Interviewer: The target is a phospholipase A2 domain-containing protein from Strongyloidea, and the design is an 81-residue minibinder.

Target sequence: MFYNNKLLKFFLLAALSLIPKSSSRLICGIDVFTGTIMEMHIKFDCRKRLGAHRKCCTAHGVCYKLKMPWKECDKKYCECVHEIAEKVRGKCKNHAKNFCKIVKDNGRFVYHLLQKG

Starting binder: NDKREMKRLAERLHRRAKRALERAEREEDSPEFRRAKAAYVGGEDGGEEALDAVKERYRGRRHLLQQMIQLFQSFLEKLDN

Backbone model:
Amino acid sequence: MFYNNKLLKFFLLAALSLIPKSSSRLICGIDVFTGTIMEMHIKFDCRKRLGAHRKCCTAHGVCYKLKMPWKECDKKYCECVHEIAEKVRGKCKNHAKNFCKIVKDNGRFVYHLLQKG
Amino acid sequence: NDKREMKRLAERLHRRAKRALERAEREEDSPEFRRAKAAYVGGEDGGEEALDAVKERYRGRRHLLQQMIQLFQSFLEKLDN
């Protein structure tokens, strides 16, 4: 699952996700490691909301892939996870808030890296 | 079992993120930094802008890795409780 060529491995993992069974990470458009650890936290603390988080992440990743303005992509992602946060408490709520912060802190960097690649 | 295997995976990724951060902290040793610094010192047109861009990329890389390391650490601590 771990590899040195991020771009090639990202595409291979996307193709493998068409095989029935076990997506082991959220695909949020940041990187593979971030998606993996985010999913671990959600599965452990917030499992009922995993589907909602997948929707937020997929929309964000597509937003970047379509070259929409990165600030708007990040804003919409944060709105999406904040809606999740409004329905939950405790660690589950804190994860949604923290994921928004991670995406906003790193979105510009990741977005421009993907444009150069 | 599942918890134990998830812990082992998180430990592996945590170590890899730490090593990646160590490499990113050594930005002055990277070829891209050295080339940009040489262009800047040599007074080449756009050299300062190129050096600033390399510094900004390394800052972003370190910041992302620092956040990832925190997520792995907090997850591993959670598994021990």

What does the site look like?

Designer: It is mostly helical. The target's Phe33, Ile37, Met40, Phe44 and Ile102 form a hydrophobic surface, bordered by polar residues such as His41, Asp45 and Asn106. The binder lays its first and third helices against it. Every structure and every effect on binding here is computed, not measured.

Interviewer: Each mutant changes the best binder so far, which we call the template. Is Phe72Met expected to enhance or reduce affinity?

Designer: To reduce it sharply. Phe72, in the third helix, rests against the target's Ile37, and with methionine the model finds no reliable binding arrangement. A flexible chain probably cannot replace the broad, rigid ring.

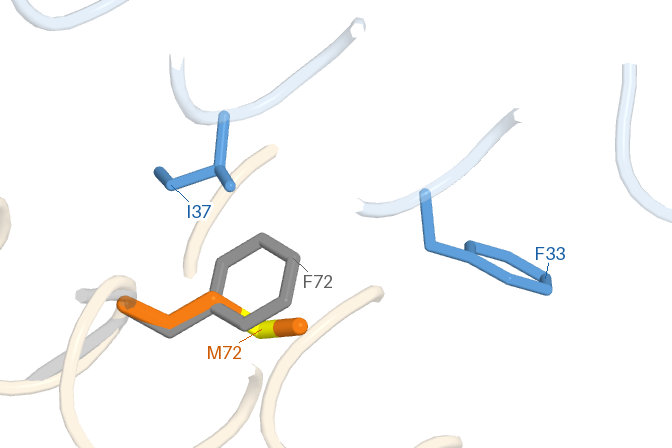
Phe72Met laid onto the template's pose near target Phe33 and Ile37, with the old side chain gray, the new one orange and target residues blue. Dashes in these pictures mark polar contacts in a single prediction; the text counts only contacts that most of the models share.

Interviewer: If a mutant with Asp2Glu and Leu13Phe were built, would it be expected to beat the template?

Designer: Most likely, yes, and it becomes the template. Both changes are in the first helix. Glu2 makes a salt bridge to target Arg47 that the shorter aspartate lacked, while Phe13 keeps leucine's contacts with target Phe33 and Thr36. Either could be responsible.

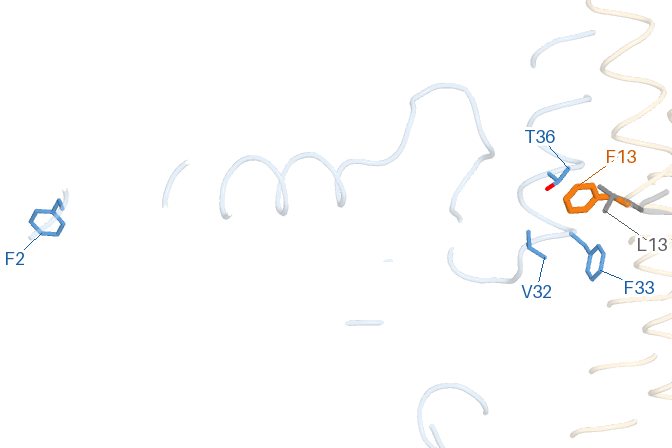
Leu13Phe beside target Phe33 and Thr36.

Interviewer: How do Leu64Gln and Phe72His affect recognition of the target?

Designer: Predicted recognition suffers badly, with no dependable pose left. Leu64, in the third helix, lay against target Ile30, Asp31 and Asn106, and Phe72 against Phe33, Thr36 and Ile37. Making both more polar plausibly spoils the hydrophobic fit.

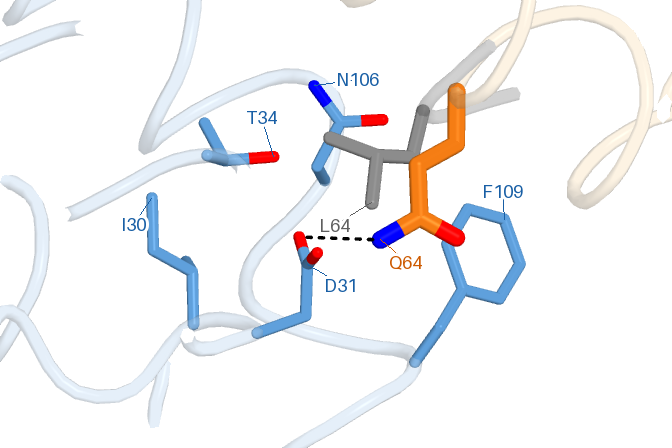
Leu64Gln near target Ile30, Asp31 and Asn106.

Interviewer: Describe the change in predicted affinity from Glu2Asp with Leu65Val.

Designer: It falls. Asp2 only grazes target Arg47, losing the salt bridge, and Val65 loses leucine's contact with target Phe33. Both replacements seem too short, though their effects can't be separated.

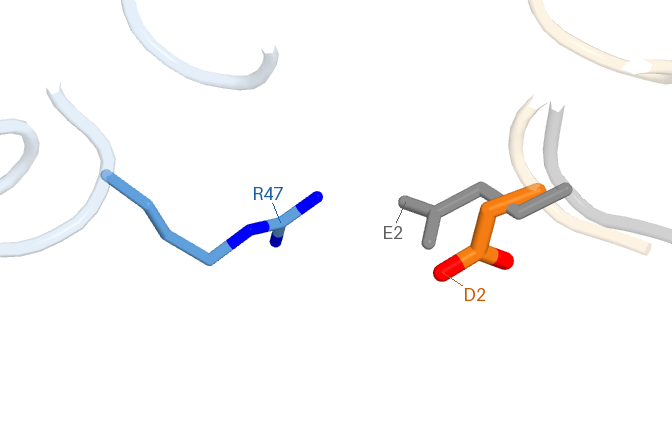
Glu2Asp beside target Arg47.

Interviewer: Are Met6Glu and Phe13Arg expected to be enhancing or reducing?

Designer: Strongly reducing. Met6 lay against target Met40 and Lys43, whereas Glu6 hardly reaches Met40. Arg13 keeps target Phe33 but loses Thr36. The pose shifts, and the binder's Glu2 bridge breaks. Charges are probably unwelcome on this greasy face of the first helix.

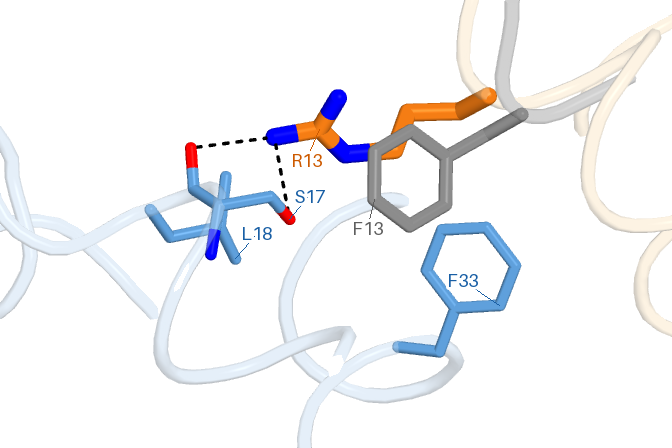
Phe13Arg near target Ser17, Leu18 and Phe33, with the old binder laid onto the new pose.

Interviewer: Would an Arg61Leu mutant outdo the template?

Designer: Probably not; it is predicted to fall short. Either side chain at this third-helix position only brushes target Phe109, so the contacts don't explain the loss.

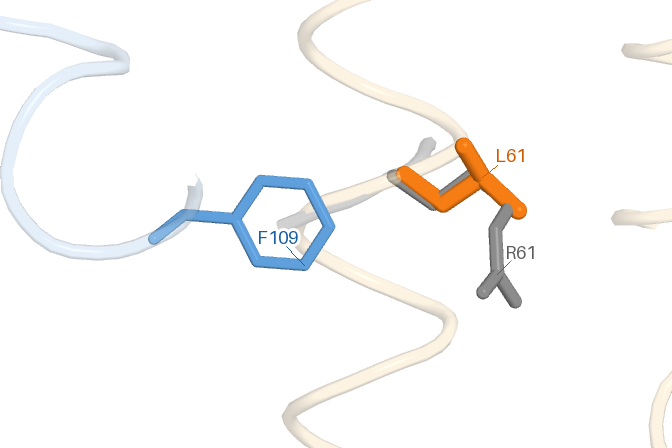
Arg61Leu beside target Phe109.

Interviewer: Help me understand what Met68Arg does to recognition.

Designer: It is predicted to improve, making this the new template. Met68, in the third helix, touched target Phe33, Thr34 and Ile102. Arginine stays against Phe33, hydrogen-bonds to Thr34 and forms a salt bridge with Asp31. Its long stem and charged tip appear to suit this boundary between nonpolar and polar surface.

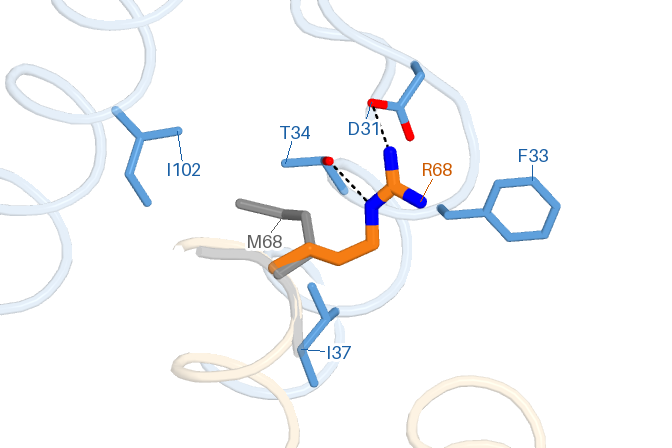
Met68Arg among target Asp31, Phe33 and Thr34.

Interviewer: What happens to predicted affinity with Leu64Thr?

Designer: It drops. Threonine gains a hydrogen bond to target Asn106 but gives up leucine's contact with Ile30. The nonpolar contact seems to be worth more.

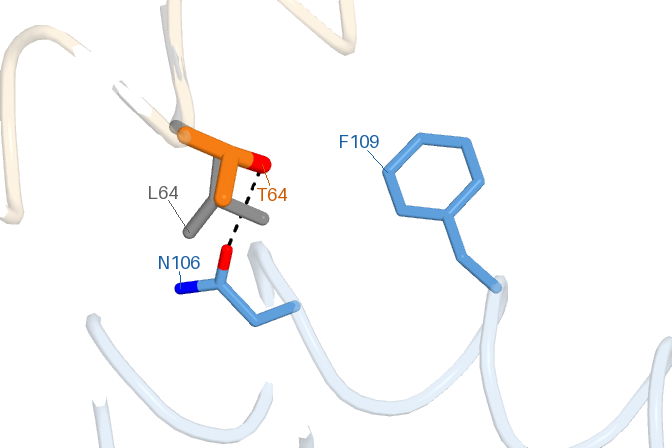
Leu64Thr near target Asn106 and Phe109, with the old binder laid onto the new pose.

Interviewer: Is Arg57Tyr expected to raise or lower affinity?

Designer: Neither, so the template stays. Arg57, in the third helix, sits near the like charge of target Lys116. Tyrosine removes that pairing and lies against target Phe109 and Leu113, yet these attractive-looking contacts bring no predicted gain.

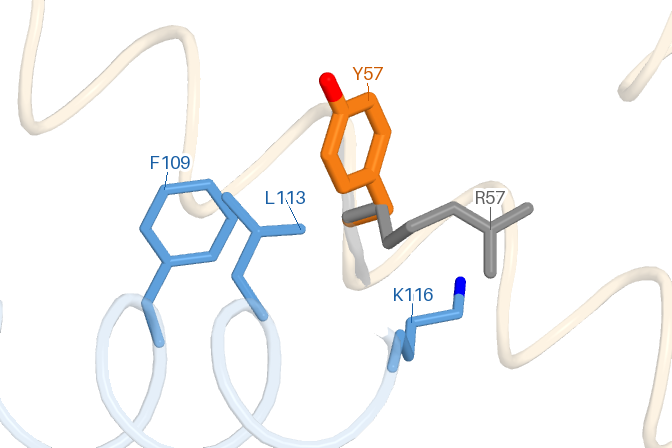
Arg57Tyr near target Phe109, Leu113 and Lys116.

Interviewer: Would a mutant with His63Arg, Ser74Asp and Leu79Val be expected to bind better than the template?

Designer: Most likely, yes, and all three third-helix changes carry forward. His63 only skimmed target Asp105 and Asn106, while Arg63 hydrogen-bonds to the Asp105 backbone. Position 74 remains marginal to target His41, and Val79 withdraws from target Phe44. Binder Arg61 also settles against target Phe109. The new hydrogen bond may help, but it isn't tested alone.

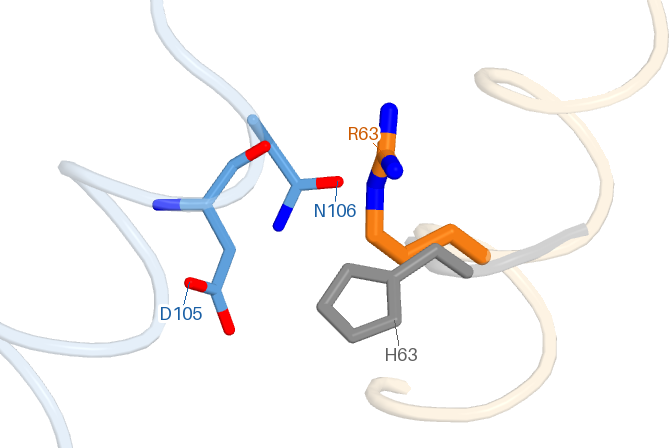
His63Arg near target Asp105 and Asn106, with the old binder laid onto the new pose.

Interviewer: How does recognition respond to Lys3Met, Leu64Tyr and Lys78Glu?

Designer: It suffers severely in the prediction, and no credible pose emerges. Lys3 touched target Phe44, Leu64 touched Ile30 and Asn106, and Lys78 bonded to His41 and Asp45. Glutamate might repel Asp45, or tyrosine might crowd the leucine's site.

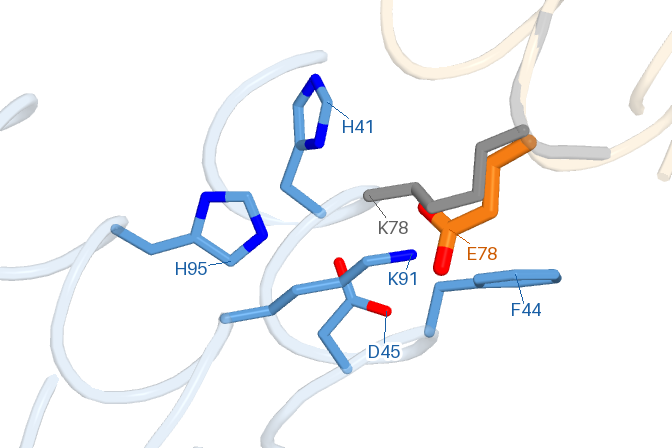
Lys78Glu laid onto the template's pose near target His41, Phe44 and Asp45.

Interviewer: Describe the predicted affinity after Arg16Ile and Gln67Arg.

Designer: It falls. Ile16, in the first helix, loses arginine's contact with target Phe33. In the third helix, Arg67 leans on target Ile102 but forfeits glutamine's hydrogen bonds to Asp105 and Asn106. The compact amide may fit those partners better.

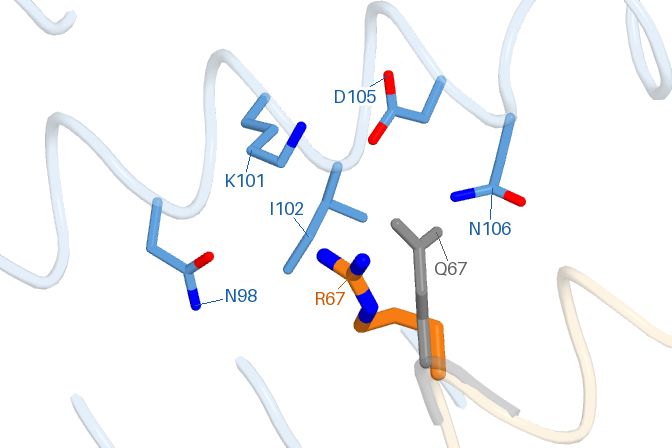
Gln67Arg near target Ile102, Asp105 and Asn106.

Interviewer: Is Lys3Leu expected to strengthen or weaken binding?

Designer: Neither, and Lys3 stays. Leucine meets target Phe44 just as lysine does, suggesting that this contact needs only a hydrocarbon chain.

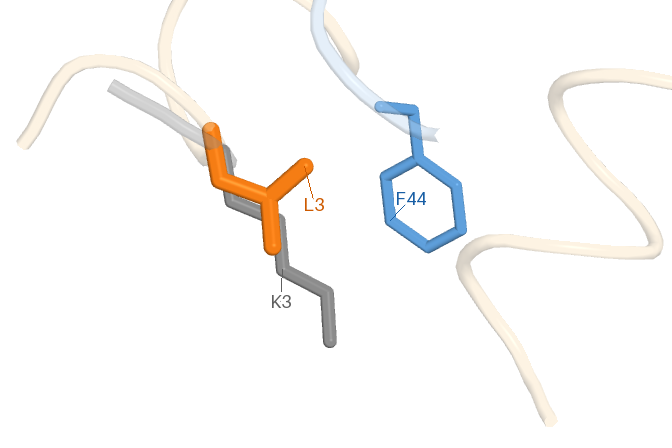
Lys3Leu beside target Phe44.

Interviewer: If built, would Arg16Leu with Lys78Ala beat the template?

Designer: Probably not; they are predicted to be even, so neither change is kept. Leu16 loses target Phe33. Ala78 still touches target Phe44 but loses the His41 hydrogen bond and Asp45 salt bridge. Those contacts look dispensable, which points toward Gln67Arg as the cause of the earlier drop.

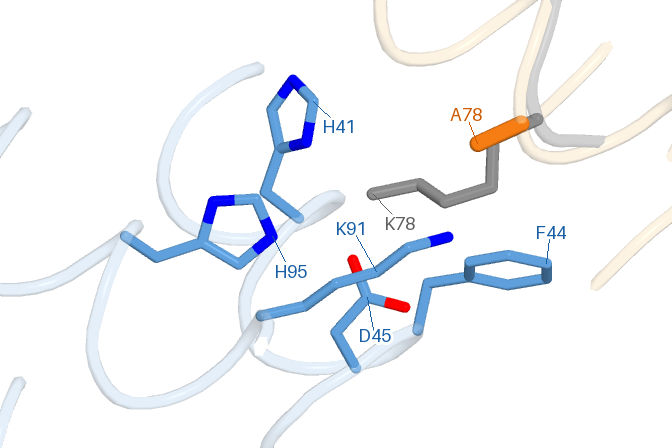
Lys78Ala near target His41, Phe44 and Asp45.

Interviewer: What do Arg61Lys and Asp74His do to recognition?

Designer: It looks essentially the same in the model, and the template stands. Lys61 has a fainter contact with target Phe109 than arginine, and residue 74 still just grazes target His41. Since leucine at 61 fared worse, a long, positive side chain may be preferred there.

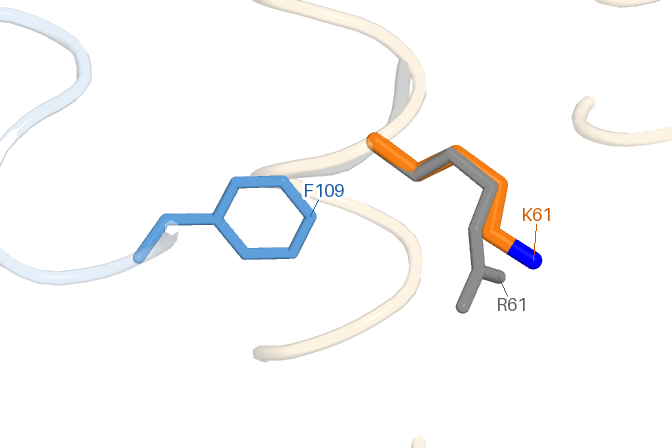
Arg61Lys beside target Phe109.

Interviewer: How does predicted affinity move with Phe13Gln and Arg35Ala?

Designer: It holds steady, so the template is unchanged. Gln13 keeps target Phe33 but loses Thr36, and binder position 35, in the second helix, stays clear of the target. An aromatic ring at 13 appears optional.

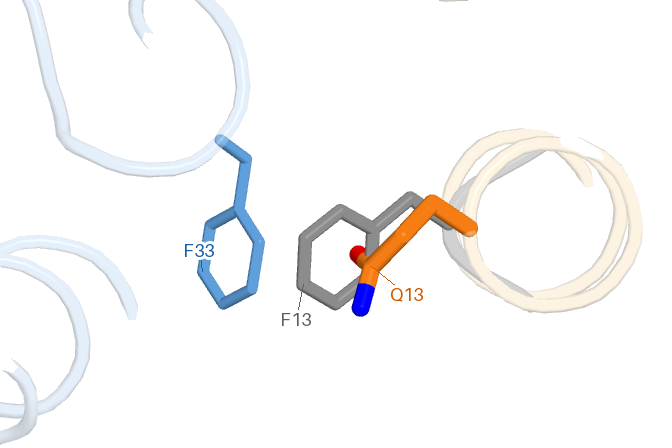
Phe13Gln beside target Phe33, with the old binder laid onto the new pose.

Interviewer: Are Glu2Arg, Glu56Lys and Arg63Leu expected to enhance or reduce affinity?

Designer: To reduce it. The charge reversals remove salt bridges from Glu2 to target Arg47 and from third-helix Glu56 to target Arg108. Leu63 cannot make arginine's hydrogen bond to the target's Asp105 backbone. Any of these losses could matter.

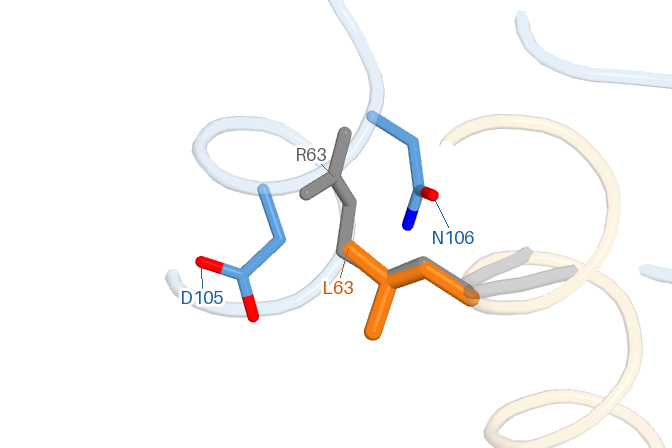
Arg63Leu near target Asp105 and Asn106.

Interviewer: Would an Arg68Leu mutant surpass the template?

Designer: Probably not; it is predicted to bind less well. Leucine touches target Phe33 and Thr34, but the Asp31 salt bridge and Thr34 hydrogen bond disappear. Methionine also trailed arginine, so the polar tip seems to supply the advantage.

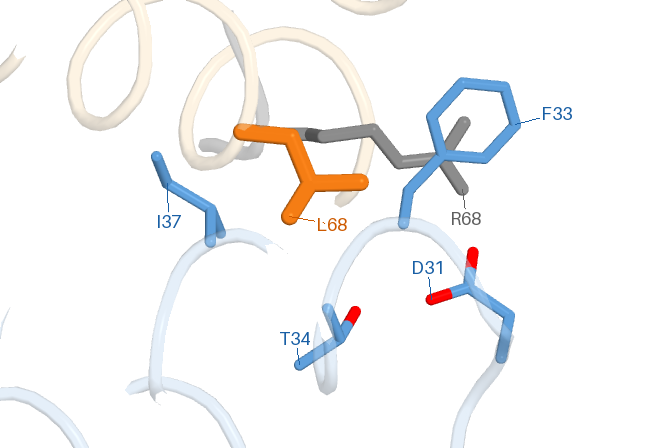
Arg68Leu among target Asp31, Phe33 and Thr34.

Interviewer: Which design is best overall?

Designer: The one carrying Asp2Glu, Leu13Phe, His63Arg, Met68Arg, Ser74Asp and Leu79Val. It is predicted to bind far better than the start, with a confidently modelled interface.

Its sequence: NEKREMKRLAERFHRRAKRALERAEREEDSPEFRRAKAAYVGGEDGGEEALDAVKERYRGRRRLLQQRIQLFQDFLEKVDN

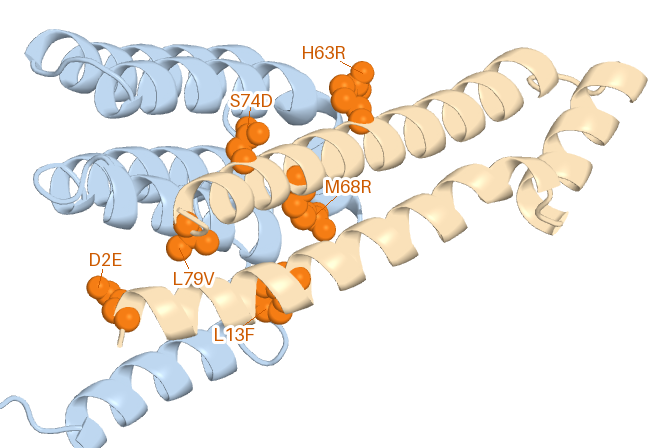
The final complex, with the target pale blue, the binder pale orange and side chains that differ from the start as orange spheres.

Interviewer: So what does this target want from a binder?

Designer: The predictions favor a hydrophobic core, with binder Phe72 against target Ile37 and Leu64 against Ile30. Binder Leu9, Leu71 and Phe75 also cover this surface, though they are never varied. At its edge, the clearest gain comes from Arg68, which reaches target Asp31 and Thr34.

With less certainty, because the changes come in groups, they favor binder Met6 against target Met40, acidic Glu2 and Glu56 facing target Arg47 and Arg108, and Arg63 and Gln67 hydrogen-bonding around target Asp105. Binder positions 3, 16, 57 and 74 look tolerant, and 13 and 78 accept the neutral replacements tried.

The predictions argue against replacing Phe72, making position 64 polar, or putting leucine at 61 or 68. Charges at 6 and 13 and reversed charges around the rim also look risky.